A nanobody against a frog C-type lectin domain

The target is the C-type lectin domain of the Xenopus laevis C-type lectin domain family 3 member A homolog: IHKKCYLSFEETKHFHEANEDCIAKGGTLAIPRDSEENNALRDYGKKSLHGSGEFWLGINDMVNEGKFVDVNGVAITYFNWERIPKGGKRKNCALLNQASQGKWVDEVCRSLKKYICE

The starting binder is a nanobody: QVQLQESGGGLVQAGGSLRLSCAASAADITFRYMGWYRQAPGKERAAAAAASLNGQTWAADSVKGRFTISRDNAKNTVYLQMNSLKPEDTAVYYCAAVALDPDGPEYWGQGTQVTVSS

Predicted starting complex, target first:
């Protein structure tokens, strides 16, 4: 049973700013830990963000390219990549993509994207 | 140039195992990720598993727990140990490698057929 509460935001922010906003509100950017949580987050985002687009996940490899961690710096073990990340130093942050039914894509962390706090 | 040489495919009974290998022939390129896609008949090509240069690995939900990916950086080789094979694992398995350079190309093998009989 997944007992996460989500808040979604239509305003777009850079990854770090979105996570800081979530922290200010008592949470963090959403981090799906398994497929059930990923689907719940996907479904919440579809409803609350009007059914389209991409939103930030609390997941990045900014410190160590190719080693993805959550916003607390803890290595993650669940992944739902649409494709093997092409990445590079510029695409170090993860988005959940509604168009691919909740698969993840990598993106430049300074891109402006919607977000969901958990 | 870079060529990815796949090996280890073939015909196997359900419940059996195969080990796929993919070696890159070019000596001067470092790969951020090496991994495997698969394409079942009538389906789109999908990422199955990948290993980063830094040792992080992941596998798609459909194969998690049954497939194990490993990588030998000294040999520029990636391995996919496929256990508990099912008829739905029947597909052409493509090796893919992502260059370290963020603007560099993705490289693809020619594919190796894996057929799992019931």
């Amino acid at each position: 049973i997944h007992k996460k509460c989500y808040l979604s935001f239509e305003e777009t922010k850079h990854f770090h700013e979105a996570n800081e906003d979530c922290i200010a509100k008592g949470g963090t950017l959403a981090i799906p830990r398994d497929s059930e949580e990923n689907n719940a987050l996907r479904d919440y985002g579809k409803k609350s963000l009007h059914g389209s687009g991409e939103f930030w996940l609390g997941i990045n490899d900014m410190v160590n390219e190719g080693k993805f961690v959550d916003v607390n710096g803890v290595a993650i073990t669940y992944f739902n990549w649409e494709r093997i990340p092409k990445g590079g130093k510029r695409k170090n942050c993860a988005l959940l993509n509604q168009a691919s039914q909740g698969k993840w894509v990598d993106e430049v962390c300074r891109s402006l994207k919607k977000y969901i706090c958990e | 140039q870079v060529q990815l040489q796949e090996s280890g495919g073939g015909l196997v009974q359900a419940g059996g195992s195969l080990r796929l290998s993919c070696a890159a022939s070019a000596a001067d390129i470092t790969f951020r990720y090496m991994g495997w896609y698969r394409q079942a008949p009538g389906k789109e090509r999908a990422a199955a598993a990948a290993a980063s240069l830094n040792g992080q690995t992941w596998a798609a939900d459909s194969v998690k727990g049954r497939f194990t990916i490993s990588r030998d950086n000294a040999k520029n080789t990636v391995y996919l140990q496929m256990n508990s094979l099912k008829p739905e694992d029947t597909a052409v398995y493509y090796c893919a490698a992502v260059a370290l350079d963020p603007d560099g190309p993705e490289y693809w093998g020619q594919g190796t057929q894996v057929t799992v009989s019931s």

The site is mostly loop, with charged residues such as Glu65 and Lys86 flanking the hydrophobic Phe68, Phe79, Trp81, Ile84 and Pro85. Numbering is sequential along each chain, not an antibody scheme; the target residues discussed all lie between 61 and 92, and the binder's outside that range. Every structure and outcome here is a model's prediction, untested by experiment. Each candidate is compared with the working design, the best so far.

What happens on changing serine 52 to aspartate and valine 98 to isoleucine? The candidate ranks far lower, with no reliable pose. Ser52 in CDR2 hydrogen-bonds to the target's Gly66 backbone, and Val98 in CDR3 rests against Lys86. Either added charge or added bulk could be responsible.

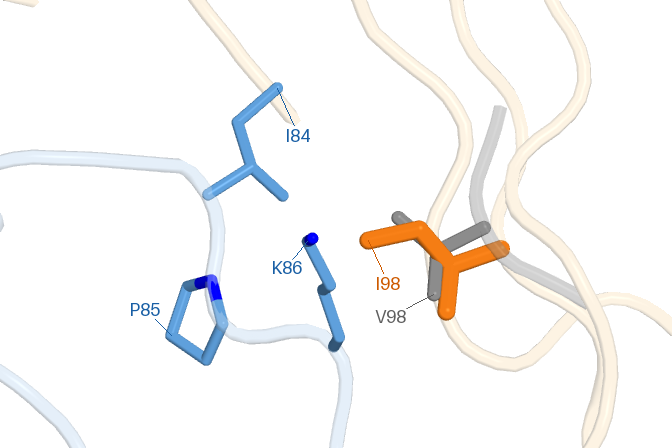
Valine 98 to isoleucine near Ile84, Pro85 and Lys86, with the old side chain gray, the new one orange and target residues blue. In every panel, a dashed line is a polar contact in that particular model; the discussion ignores those that don't recur across predictions.

How does arginine 32 to histidine fare in CDR1? It is predicted to weaken binding sharply, and no convincing complex forms. Arg32 makes a salt bridge with the target's Glu65 and a hydrogen bond to the Lys86 backbone. Histidine, shorter and mostly neutral, probably cannot take over.

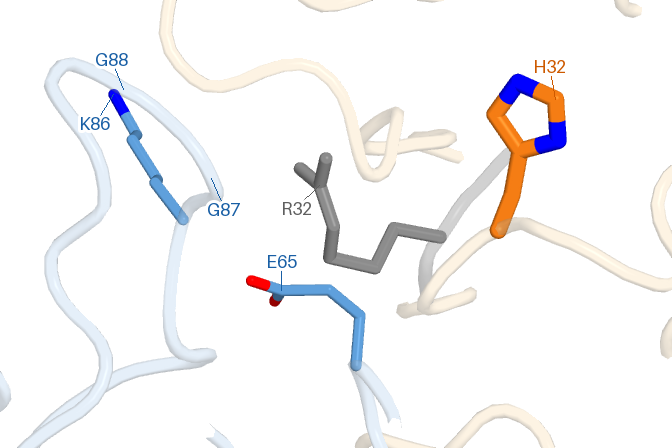
Arginine 32 to histidine, with the target's Glu65 and Lys86.

And tryptophan 58 to tyrosine, in CDR2? This comes out far behind in the prediction, its placement uncertain. Trp58 covers the target's Phe79, Trp81 and Ile84, a patch that may need the larger ring system.

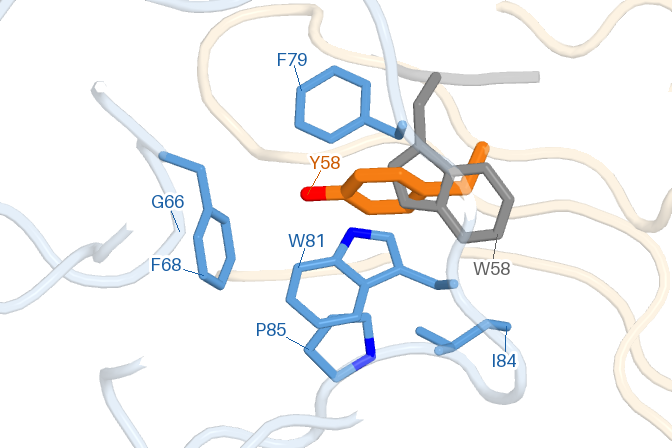
Tryptophan 58 to tyrosine, with the target's Phe79, Trp81 and Ile84.

What about arginine 32, tyrosine 33 and threonine 57, each to phenylalanine? The candidate ranks much lower and has no dependable pose. It gives up the charge facing the target's Glu65, removes the hydroxyl from a ring lying on Gly66, Ile84 and Pro85, and enlarges a residue that only grazes Phe79. Their effects cannot be separated.

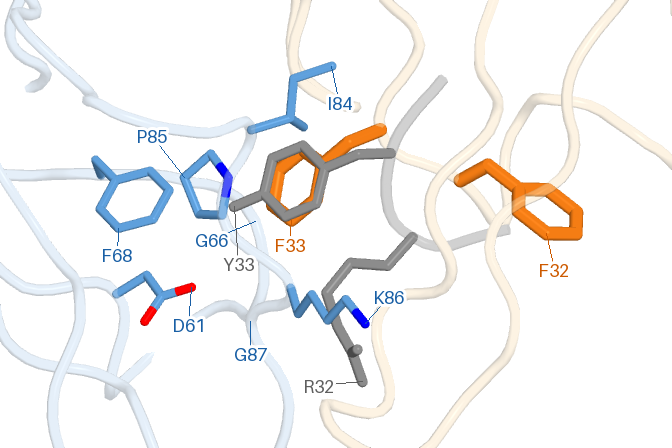
Tyrosine 33 and arginine 32 to phenylalanine, with the target's Asp61, Ile84, Pro85 and Lys86.

What follows from arginine 32 to lysine with proline 102 to glutamate? The pair is predicted to boost binding and enters the working design. Lys32 keeps the salt bridge to the target's Glu65 but drops the Lys86 hydrogen bond. In CDR3, Pro102 leaned on Gly88, whereas Glu102 bonds backbone to backbone with Lys89. Releasing proline's constraint may allow this, though either replacement could supply the gain.

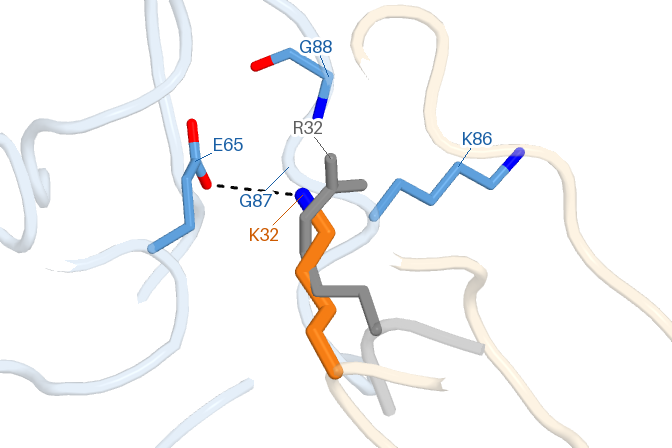
Arginine 32 to lysine, with the target's Glu65, Lys86 and Gly88.

Suppose we change lysine 32 to arginine and asparagine 54 to glycine? Predicted binding diminishes greatly, and the pose becomes unreliable. Arginine has already paired with the target's Glu65, so suspicion falls on glycine, which removes a CDR2 side chain lying against Lys67. Neither replacement is isolated, however.

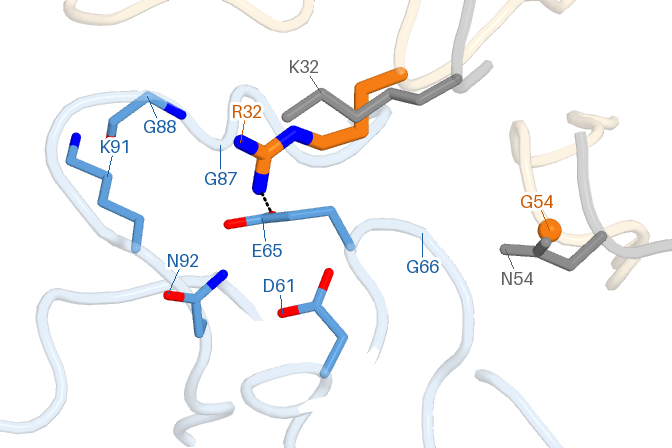
Lysine 32 to arginine and asparagine 54 to glycine, with the target's Asp61, Glu65 and Gly66.

What does tyrosine 33 to alanine do in CDR1? It ranks far lower, without a credible pose. The ring sits on the target's Ile84 and Pro85, and a methyl group presumably leaves them uncovered.

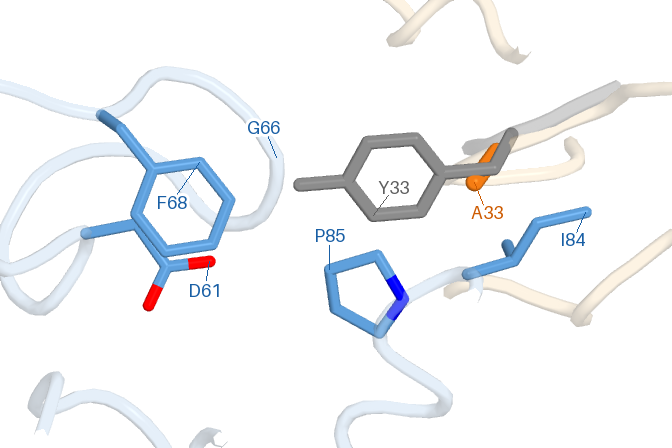
Tyrosine 33 to alanine, with the target's Phe68, Ile84 and Pro85.

And tyrosine 33 to tryptophan? This is predicted to strengthen binding greatly, and the working design adopts it. Trp33 keeps the target's Ile84 and Pro85 and also reaches Phe68, while the binder's Glu106 gains a salt bridge with Arg83. The broader ring seems to fill this hydrophobic surface better.

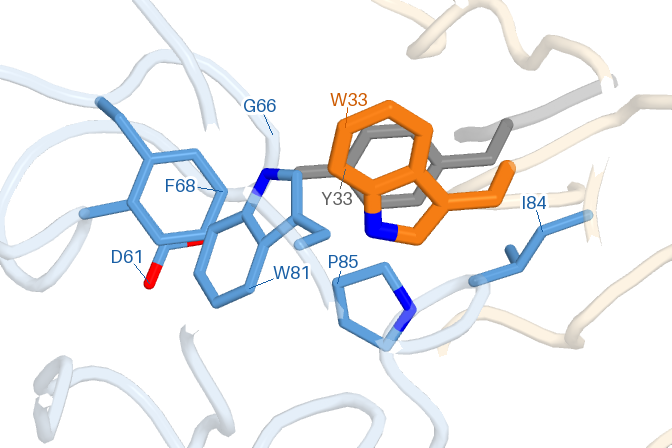
Tyrosine 33 to tryptophan, with the target's Phe68, Ile84 and Pro85.

Where do asparagine 54 to aspartate and threonine 57 to lysine lead? The candidate falls far behind in the prediction. Asp54 still touches the target's Lys67 but loses the hydrogen bond to the Glu65 backbone, while Lys57 merely brushes Thr77 and Phe79. The binder's Lys32 also loses a salt bridge it had with Asp61. Aspartate lacks asparagine's donor and brings negative charge near Glu65, a plausible but unisolated cause.

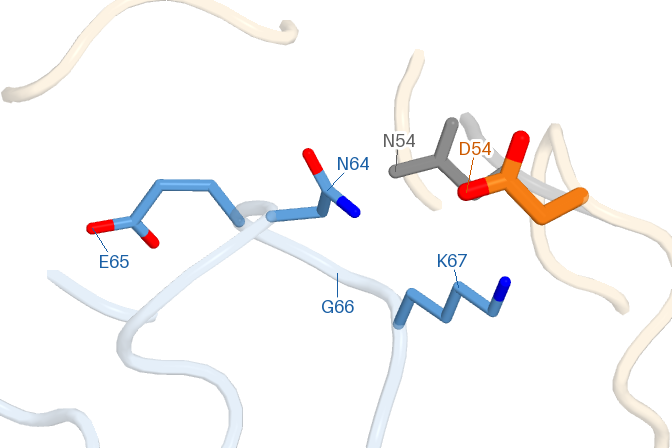
Asparagine 54 to aspartate, with the target's Asn64, Glu65 and Lys67.

What comes of glycine 104 to isoleucine, in CDR3? It ranks much lower. Gly104 skims the target's Lys86, Gly87 and Gly88; isoleucine makes no lasting contact, and the binder's Lys32 again leaves Asp61. A side chain here may disturb the loop's fit.

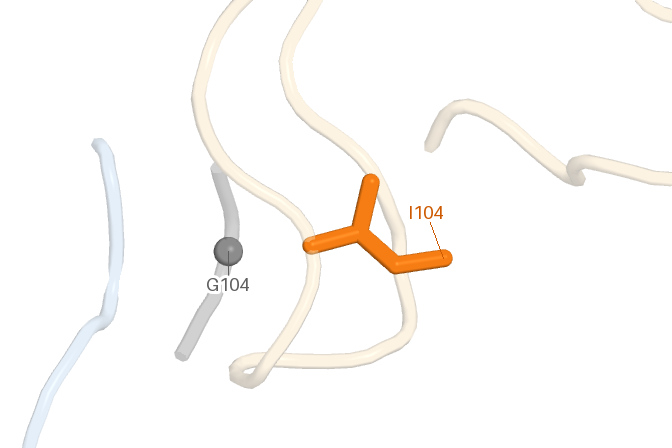
Glycine 104 to isoleucine, with the old binder laid onto the new pose and no target residue close enough to draw.

How about tryptophan 58 to phenylalanine? It is predicted to diminish binding severely. Phe58 retains the target's Phe79, Trp81 and Ile84 but misses Arg83, and the binder's Lys32 parts from Asp61. As with tyrosine, a single ring appears too small.

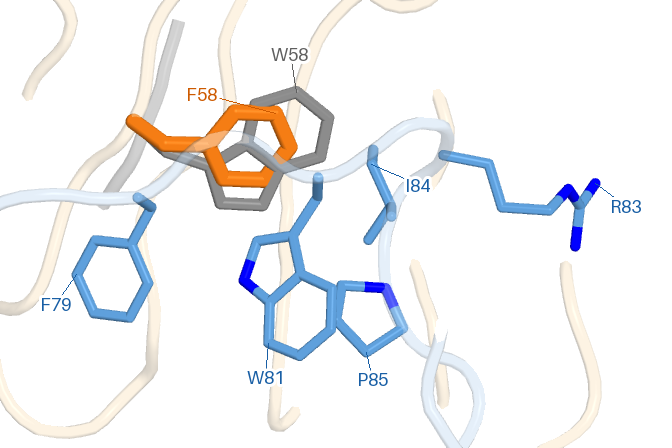
Tryptophan 58 to phenylalanine, with the target's Phe79, Trp81, Arg83 and Ile84.

What if we combine leucine 53 to isoleucine, asparagine 54 to arginine and proline 105 to threonine? The candidate ranks higher and becomes the working design. Arg54 trades the bond to the target's Glu65 backbone for one to Asn64, and lies along Asn64, Gly66 and Lys67. Ile53 is peripheral, and position 105 stays off the target. In CDR3, Glu102 gains a backbone bond and Asp103 a salt bridge, both with the target's Arg90, while Glu106 loses Arg83. Longer reach at 54 and a reshaped CDR3 may both contribute.

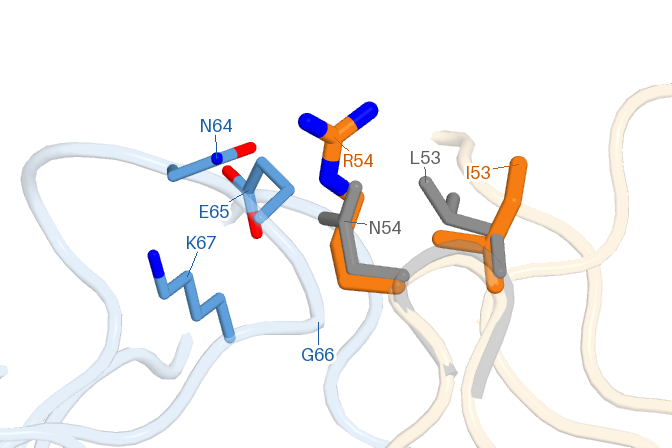
Asparagine 54 to arginine and leucine 53 to isoleucine, with the target's Asn64, Gly66 and Lys67.

Next, what of isoleucine 53 to leucine, arginine 54 to lysine and alanine 99 to valine? The ranking is about level, so the working design stands. Lys54 reproduces arginine's contacts and adds a bond to the target's Glu65 backbone, while positions 53 and 99 remain marginal. Either long, positive side chain seems acceptable at 54.

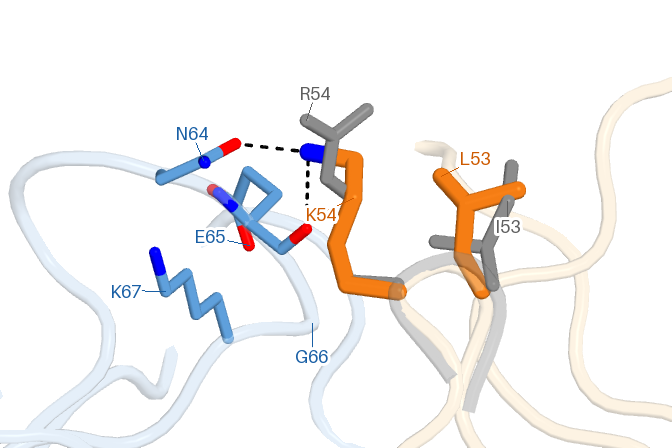
Arginine 54 to lysine and isoleucine 53 to leucine, with the target's Asn64, Glu65 and Lys67.

What does leucine 100 to arginine bring in CDR3? It is predicted to weaken binding. Leu100 nestles against the target's Glu65 and Lys89, probably using their hydrocarbon stems. Arginine holds neither steadily, despite the nearby acid, and the binder's Lys32 loses Asp61.

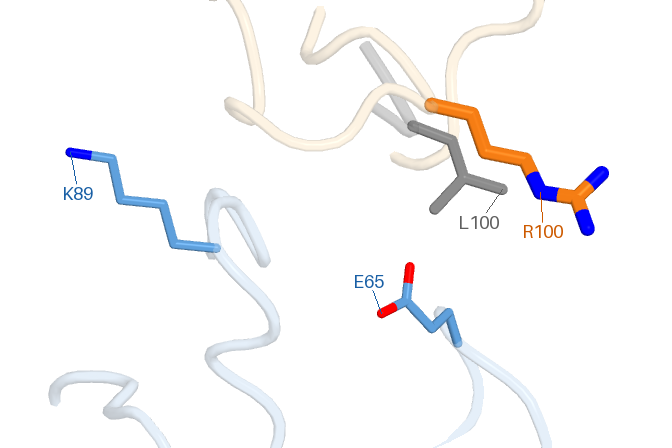
Leucine 100 to arginine, with the target's Glu65 and Lys89.

How do tryptophan 33 to leucine, arginine 54 to histidine and alanine 99 to glycine fare together? They rank far lower. Leu33 no longer reaches the target's Phe68, His54 exchanges Asn64 for the Glu65 backbone, and Gly99 loses a faint touch on Gly88. The binder's Lys32 also leaves Asp61. Shrinking position 33 fits the earlier pattern, but all three may share the cost.

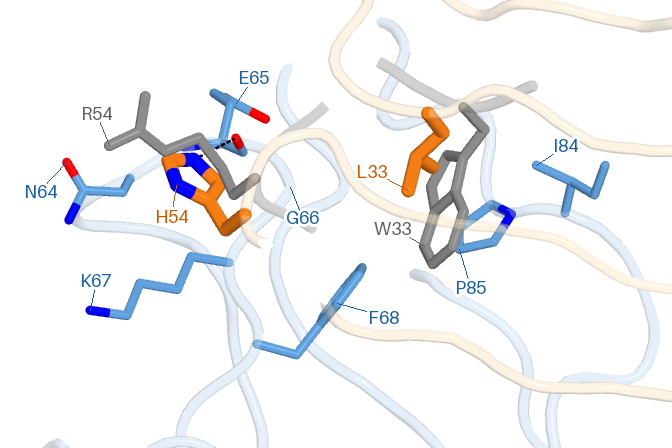
Arginine 54 to histidine and tryptophan 33 to leucine, with the target's Asn64, Glu65, Phe68 and Ile84.

And glycine 104 to serine? It comes out behind in the prediction. Ser104 gains hydrogen bonds to the target's Lys86 and Gly88 backbones, yet the binder's Lys32 loses Asp61, Gly66 and Gly88, bonding to the Lys86 backbone instead. As with isoleucine, a local change appears to unsettle the wider fit.

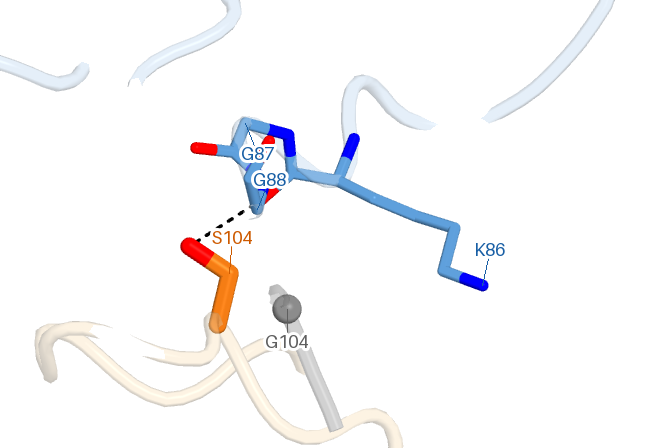
Glycine 104 to serine, with the target's Lys86, Gly87 and Gly88.

The best design overall carries Lys32, Trp33, Ile53, Arg54, Glu102 and Thr105, and ranks far above the start, with a confidently predicted interface: QVQLQESGGGLVQAGGSLRLSCAASAADITFKWMGWYRQAPGKERAAAAAASIRGQTWAADSVKGRFTISRDNAKNTVYLQMNSLKPEDTAVYYCAAVALDEDGTEYWGQGTQVTVSS

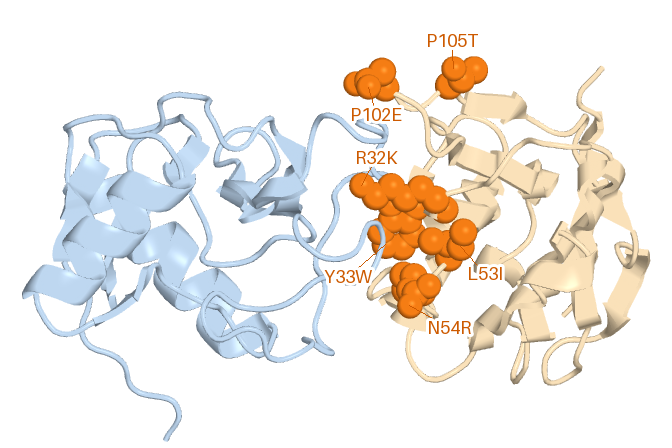
The final complex, with the target pale blue, the binder pale orange and side chains that differ from the start as orange spheres.

What, then, does this target want? The predictions favor tryptophans at binder positions 33 and 58, covering the hydrophobic patch around the target's Ile84. They favor lysine at 32, bridging Asp61 and Glu65, and arginine or lysine at 54, reaching Asn64. In CDR3 they favor leucine at 100 and glycine at 104, with residues 101 to 103 running along the target's Lys89 and Arg90. The binder's Tyr37, Ser52 and Gln56 add hydrogen bonds to the target backbone, though none is varied alone. The predictions argue against smaller side chains at 33 or 58, histidine at 32, arginine at 100 and added bulk at 104, and they warn against new contacts that come at the cost of Lys32's hold on Asp61.